Single edits to a minibinder against a universal stress family protein

The target is a universal stress family protein from Alcaligenaceae, and the sequence used here may be just one domain of it.

Target sequence: MRTILVPVDGSESSLRAVRAAIKASNELGGATLHIITVQAPIVSGNVTRFFSAEAINDYYQDEGNNALLPAKTLVDEAGLAYDSKVIVGPVAHTITDYAKKNNCDLIIMGTRGLGSVTGLILGSVTTKVLSLTDIPITLIK

The site is a mostly helical stretch that pairs a hydrophobic, aromatic patch with a run of acidic side chains. The binder, 67 residues long, faces it with four strands and a helix.

Starting binder sequence: RNYEGARERTPDGVLAEPLRQTEEAVEFAFTKDGRVELVTFPLRNERIRRYVDELLERFAAASRAAQ

A model of the two together, with the target as the first chain:
Amino acid sequence: MRTILVPVDGSESSLRAVRAAIKASNELGGATLHIITVQAPIVSGNVTRFFSAEAINDYYQDEGNNALLPAKTLVDEAGLAYDSKVIVGPVAHTITDYAKKNNCDLIIMGTRGLGSVTGLILGSVTTKVLSLTDIPITLIK
Amino acid sequence: RNYEGARERTPDGVLAEPLRQTEEAVEFAFTKDGRVELVTFPLRNERIRRYVDELLERFAAASRAAQ
Repeated sequence: MRTILVPVDGSESSLRAVRAAIKASNELGGATLHIITVQAPIVSGNVTRFFSAEAINDYYQDEGNNALLPAKTLVDEAGLAYDSKVIVGPVAHTITDYAKKNNCDLIIMGTRGLGSVTGLILGSVTTKVLSLTDIPITLIK
Repeated sequence: RNYEGARERTPDGVLAEPLRQTEEAVEFAFTKDGRVELVTFPLRNERIRRYVDELLERFAAASRAAQ
């Protein structure tokens, strides 16, 4: 049984990655899918002075759930089982750590995400994930 | 409800103020030492709406007391 990690950020590129994972799972006769989104932490205490830790966590969960919702809809419509999670942390490191912890055999991800710099072939998160792990990666353009 | 001009400054100099308010979201600016951070809070989430409403009411009360 293959275990496939699909990081999403709500972008079209990440949704194409989800569709590719669905196709791969169907061609394999089933795979374990993990659909995650990673929220970069708020880097300064200026915001946390006005909102409780609970409020900030609810903010992260809401942002992450909105990024996950289209992906979950696609996988649900395909009739496939999956695990999903909103994780707060440094994005590329969190992706690679999750893949190792959950024994993922393959990462399928988009080449660029939201806020991509015009003129770059790969987004900064994708580039860093490639440098951090030896797990096979399929990039979806 | 209009929260224009409502804001709060902490004793150590962080200024918080709403910059943009719509039915769907409130954008806050958090400024310290000339550095500005912008965060947009969605209001469709009822828990987030409550947090934002409570903060804006606090800002409005603080602004009225300062006049």

In the starting model, target F50 is surrounded by binder E8, T10, V14, A16 and F30 from the strands and L55 and F59 from the helix. Binder F30, V39 and F41 between them cover target V47, F51 and Y59. Farther along, binder R44, N45, R47, I48 and Y51 meet the acidic surface formed by target E54, D58 and D62.

All structures here are computed, and each outcome reflects a prediction about the interface, not a measured affinity. Each variant makes one edit to the incumbent, the best binder so far, and is compared with it.

L55V, in the binder's helix, is predicted to bind better than the start. Leucine lies against target F50 and F51, whereas valine touches only F51. Binder F28 now reaches target F51 too, while binder R47 loses its salt bridge to target E54. The shorter side chain may let its neighbours settle around the aromatic patch while keeping the position hydrophobic. L55V is carried forward as the new incumbent.

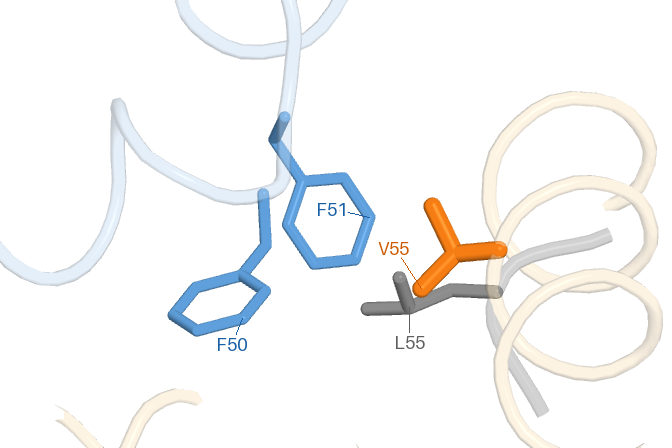
L55V beside target F50 and F51, with the old side chain in gray, the new one in orange and target residues in blue. Throughout, dashed lines are the polar contacts of just the one model drawn; some don't hold up in repeat predictions, and the text doesn't count them.

Y51H leaves predicted affinity about the same. In the incumbent, this helix tyrosine rests on target E54, A55 and D58 and hydrogen bonds to both acids. Histidine keeps that packing and the bond to D58. The bond to target E54 goes, but binder R47 regains its salt bridge there. A smaller polar ring seems adequate, though with no gain the incumbent keeps tyrosine.

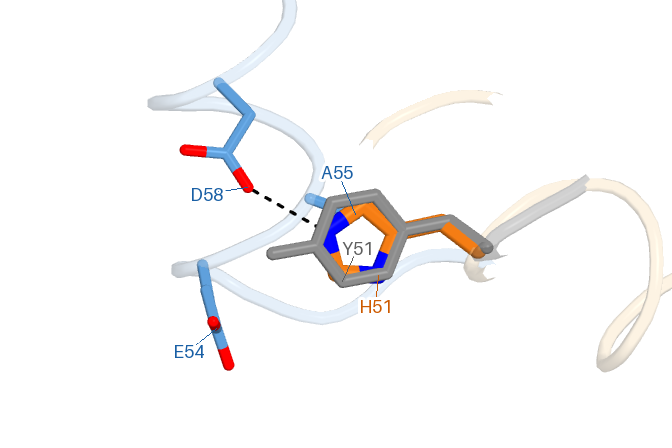
Y51H with target E54, A55 and D58.

With N45G, in the loop before the binder's helix, predicted affinity is far lower. Asparagine sits against target D62 and hydrogen bonds to it, while glycine hardly reaches it. Packing shifts on the strands as well, with binder V39 trading target Y59 for V47. Removing the amide probably costs a polar anchor, and glycine may also loosen the loop.

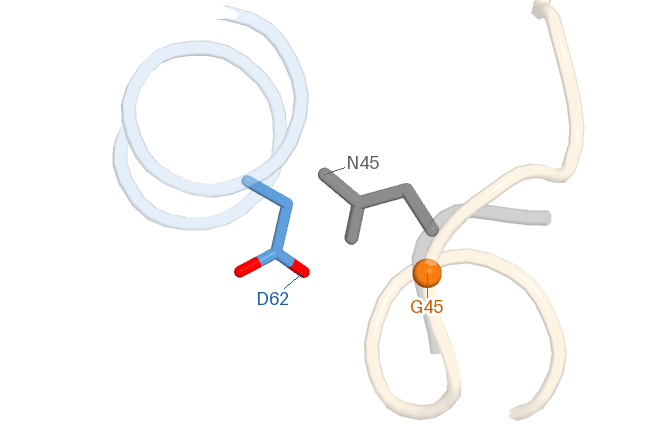
N45G near target D62, with the old binder laid onto the new pose.

A16V is a much poorer predicted binder. The alanine, on the second strand, puts its methyl group against target F50, and with valine the binder cannot be placed reliably. The likely reading is that there is too little room beside that ring for a branched side chain.

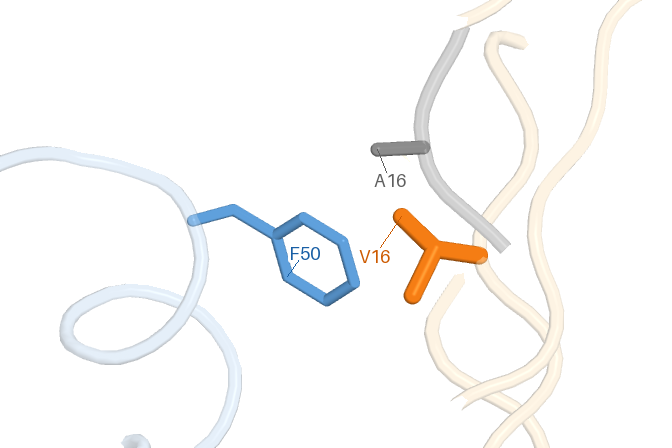
A16V next to target F50.

Y51F underperforms badly in silico. It yields no trustworthy model of the complex, so the new contacts are unknown, but phenylalanine lacks the hydroxyl that tyrosine offers to target E54 and D58. Since histidine is tolerated and retains the bond to D58, this position appears to need a ring that can donate a hydrogen bond to the acidic surface.

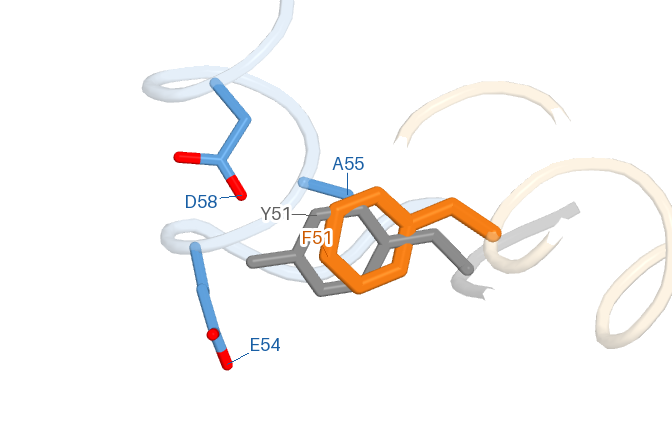
Y51F with target E54, A55 and D58.

T10D, on the first strand, is predicted to bind far worse. Threonine lies against target R49 and F50. Aspartate replaces that packing with a salt bridge to R49, while binder D12 loses its own bridge to the same arginine. The edit thus seems only to move an existing charge pair, at the price of uncovering part of target F50.

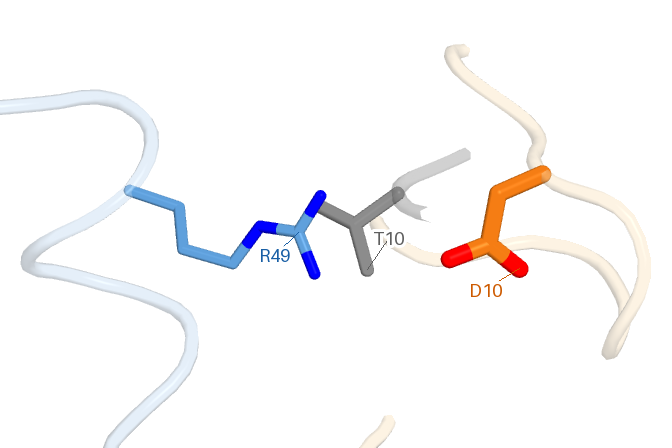
T10D and target R49, with the old binder superposed on the new pose.

Predicted affinity is much lower for A16S. The alanine's contact with target F50 gives way to a complex with no dependable arrangement. Serine is only a little larger, so its hydroxyl may be costly to bury against the ring. Taken with valine, this suggests that the position must be both small and nonpolar.

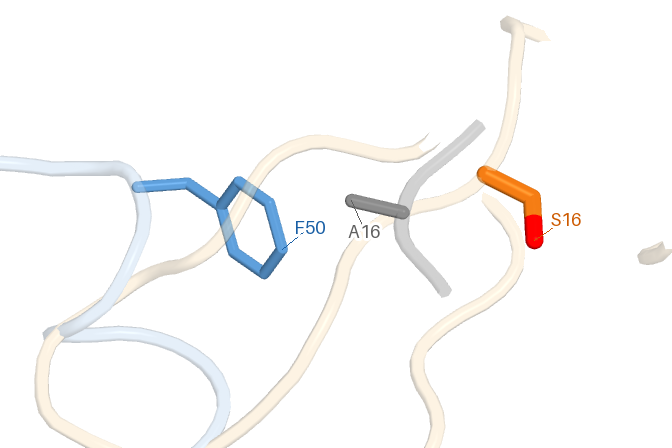
A16S by target F50, with the variant laid onto the earlier design's pose.

I48R, early in the binder's helix, is a far poorer predicted binder. Isoleucine leans on target D62, and although arginine could in principle pair with that acid, no convincing binding mode emerges. A long, charged side chain may not fit the space that a compact hydrophobic one fills.

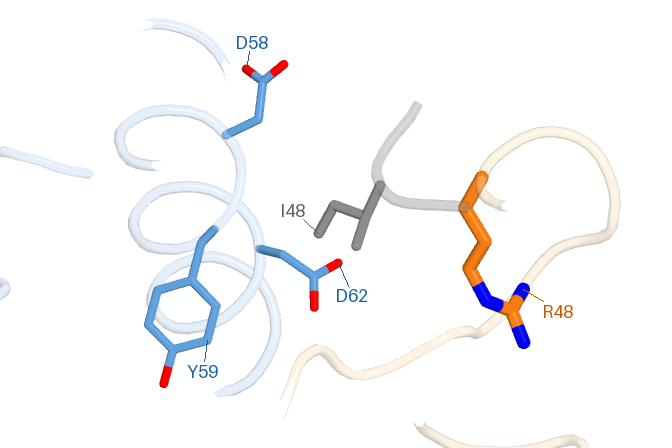
I48R with target D58, Y59 and D62, the variant overlaid on the earlier design's pose.

V55D is predicted to bind much worse. Valine contacts target F51, and with aspartate the binder's placement becomes uncertain. Both leucine and valine support an interface here, so the probable problem is stripping water from a carboxylate to bury it beside aromatic rings.

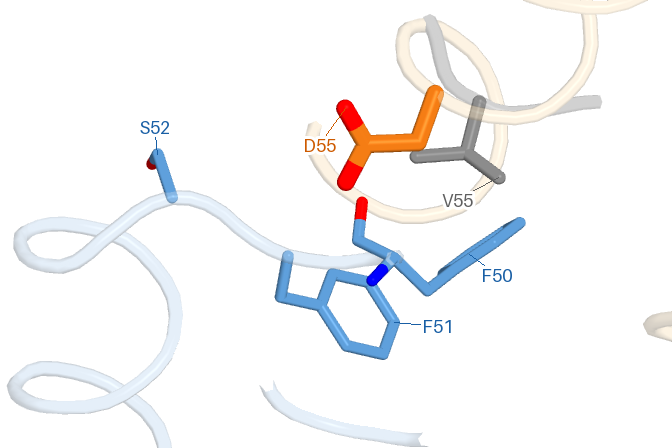
V55D with target F50, F51 and S52.

E8P underperforms the incumbent in silico. Proline touches target F50, as glutamate does, but binder F28 comes off target F51 and binder Y51 off target E54, while new backbone hydrogen bonds form to target N46. Proline lacks an amide hydrogen and often distorts strands, so a change in the first strand's shape may shift how the binder sits.

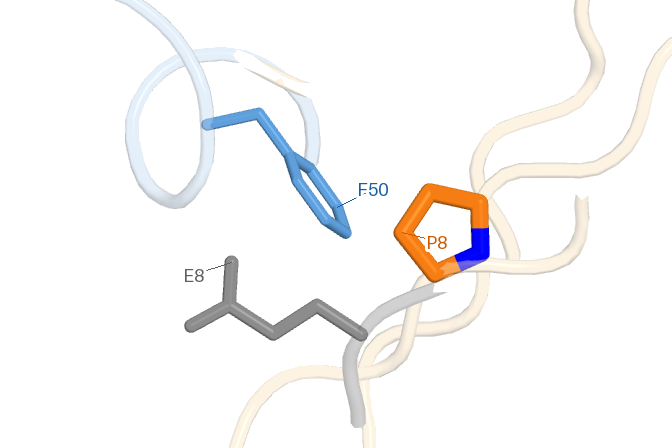
E8P against target F50.

For E27L, on the third strand, predicted affinity is far lower. The glutamate has no persistent contact with the target, yet the leucine variant cannot be positioned with any certainty. The contacts do not explain this, though an effect on the binder's own fold is possible.

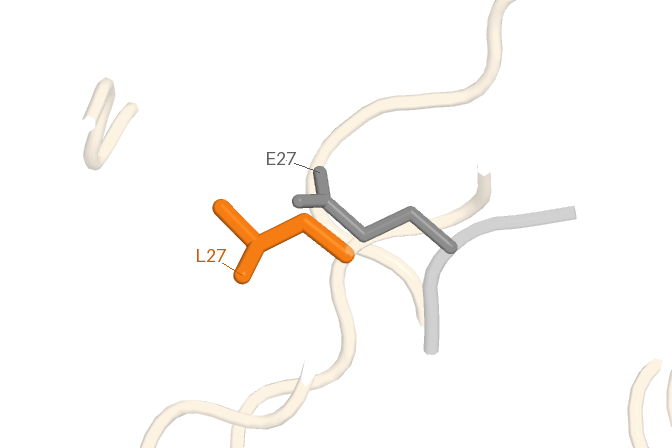
E27L, with no target residue near enough to be drawn.

T40F, on the fourth strand, is a much poorer predicted binder. Threonine only grazes target Y59, and the phenylalanine variant makes a backbone hydrogen bond to it, with no packing from the new ring. Binder P42 and R44 gain contacts with target E63, but binder V14, F30 and V39 lose theirs with target F50, F51 and Y59, respectively. The bulky residue may reseat the strands without adding useful surface of its own.

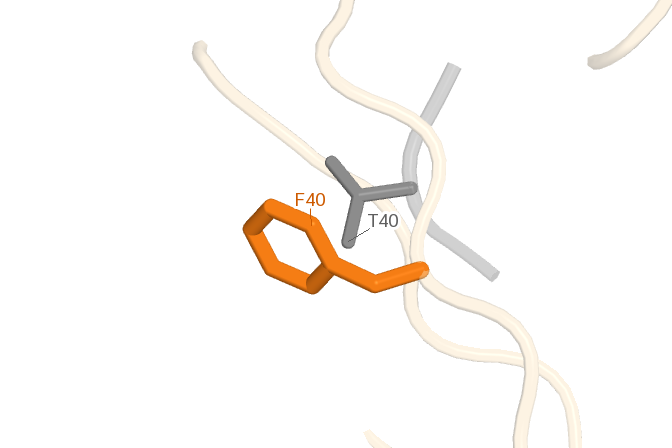
T40F, with no target residue within drawing distance.

I48L is predicted to bind far worse. Leucine keeps isoleucine's contact with target D62 and adds target Y59, while across the interface binder V14 leaves target N46 and F50, and binder F30 leaves target F51. These exchanges do not clearly account for so large a drop. With arginine also faring badly, the particular shape of isoleucine may be what matters.

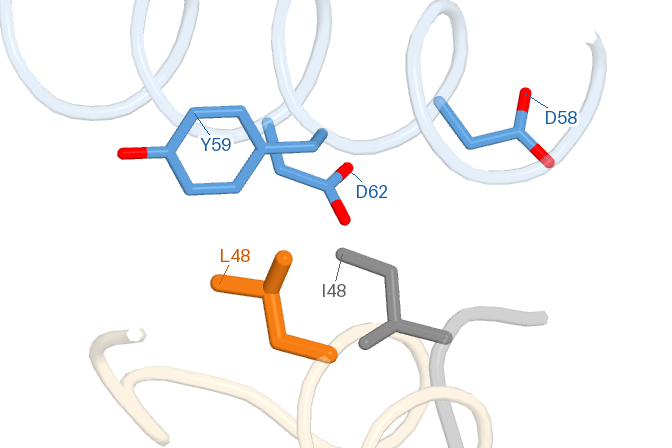
I48L among target D58, Y59 and D62.

F59L, farther along the helix, performs about as well as the incumbent in silico. Either side chain lies against target F50, and in the variant binder V55 reaches that ring too. Hydrophobic contact seems sufficient here, aromatic or not. The incumbent keeps phenylalanine.

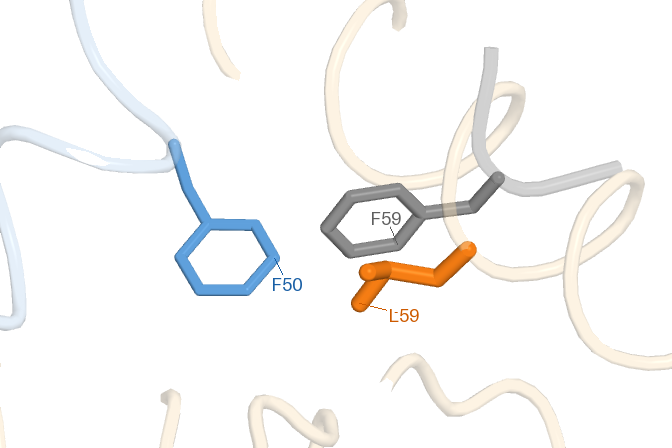
F59L beside target F50.

With E37G, predicted affinity is much lower. This fourth-strand glutamate hydrogen bonds to both the backbone and the side chain of target S44, whereas glycine makes no lasting contact. Binder T10 and V14 also slip off target F50, and binder D12 loses target R49. The carboxylate plausibly holds the strands in register with the target's loop, and glycine may weaken the strand as well.

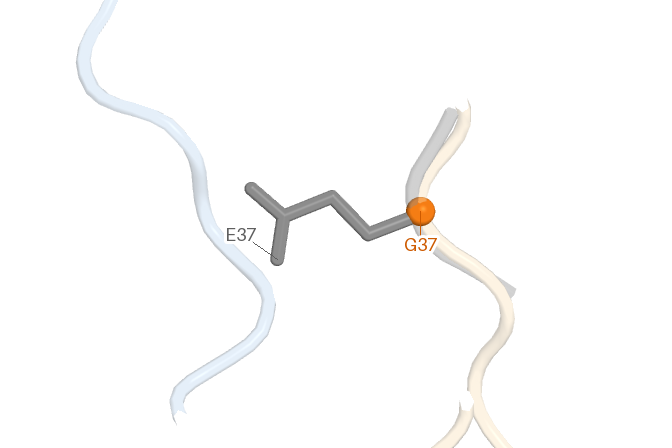
E37G, with the old binder laid onto the new pose and no target residue close enough to draw.

F30W underperforms by a wide margin in silico. From the third strand, phenylalanine nestles among target N46, V47, F50 and F51, and tryptophan leaves the binding mode unresolved. The larger indole probably overfills this space.

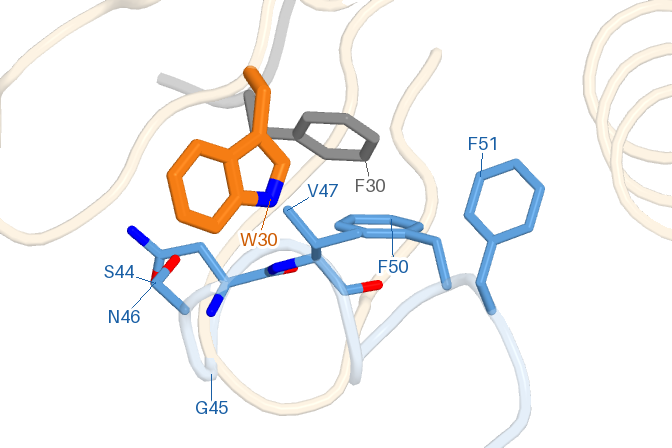
F30W with target S44, G45, N46, V47, F50 and F51, the variant laid onto the earlier design's pose.

F30G is a far poorer predicted binder. It removes the ring from that same patch, and again no reliable complex results. Glycine presumably leaves a cavity where tryptophan crowds, which points to phenylalanine as a close match in size.

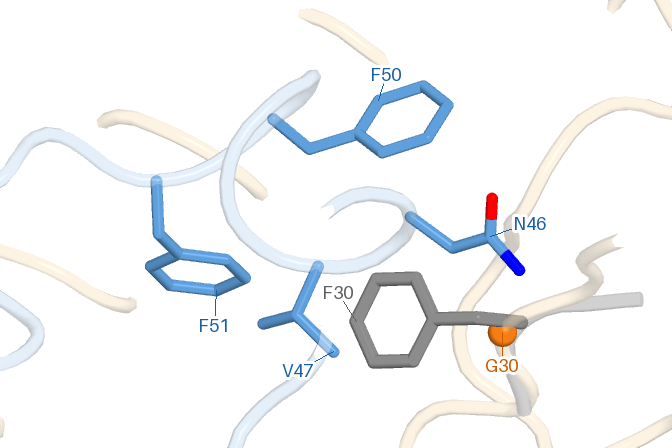
F30G with target N46, V47, F50 and F51, the variant superposed on the earlier design's pose.

F28R, on the same strand, is predicted to bind much worse. Phenylalanine provides the contact with target F51 that appears with L55V, and the arginine variant has no well-defined placement. A charge is probably a poor substitute for a ring in this hydrophobic cluster.

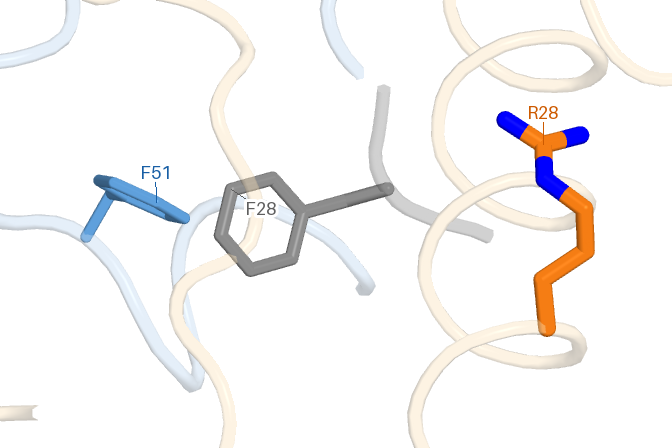
F28R near target F51, with the variant overlaid on the earlier design's pose.

P42R, on the fourth strand, outperforms the incumbent in silico. Proline merely brushes target D62, while arginine lies along target E63, forms a salt bridge with it and makes a backbone hydrogen bond to target Y59. Binder T10 gains a hydrogen bond to target R49, although it and binder V14 leave target F50, and binder F30 leaves target F51. The gain plausibly comes from matching the acidic surface and freeing the backbone from proline's constraints. Some of the same packing is lost with T40F and I48L, so those losses alone are unlikely to decide an outcome. P42R is carried forward.

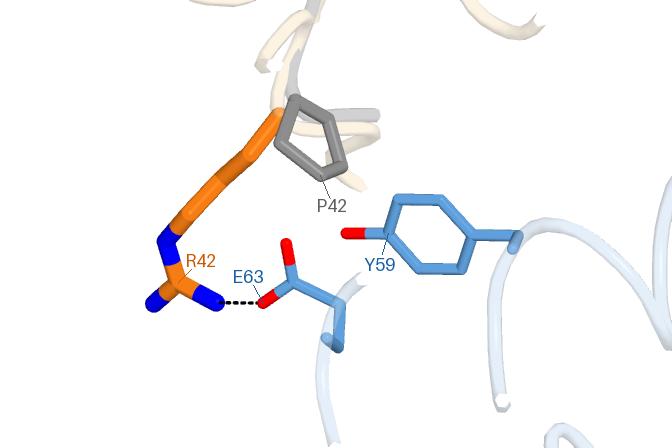
P42R with target Y59 and E63, the old binder laid onto the new pose.

The best design overall combines L55V and P42R. It is predicted to bind far better than the start, and its interface is modelled with confidence.

Final binder sequence: RNYEGARERTPDGVLAEPLRQTEEAVEFAFTKDGRVELVTFRLRNERIRRYVDEVLERFAAASRAAQ

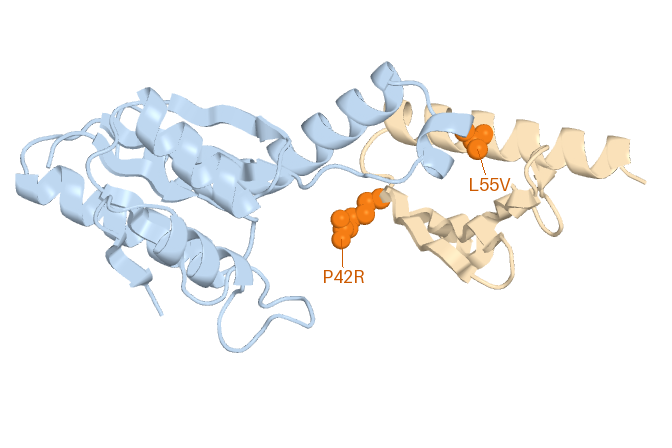
The whole final complex, with the target in pale blue, the binder in pale orange and the side chains that differ from the start as orange spheres.

Against this target, the predictions favor closely fitted nonpolar side chains around target V47, F50 and F51: alanine at binder position 16, phenylalanine at 28 and 30, valine over leucine at 55, and phenylalanine or leucine at 59. Binder F41 also spans this patch and target Y59, though no variant tests it.

Around that core, they favor polar groups with specific partners. Binder E37 holds target S44, binder N45 holds target D62, and binder T10 and D12 share target R49. The acidic stretch suits a hydrogen-bonding ring at binder position 51 facing target D58, isoleucine at binder position 48, and arginine at binder position 42, which joins binder R44 in pairing with target E63.

The predictions disfavor charges or polar groups in the hydrophobic cluster, extra bulk at binder positions 16, 30 and 40, glycine in place of an anchoring side chain, and proline at binder position 8. They also argue for keeping binder E27, even though it makes no steady contact with the target.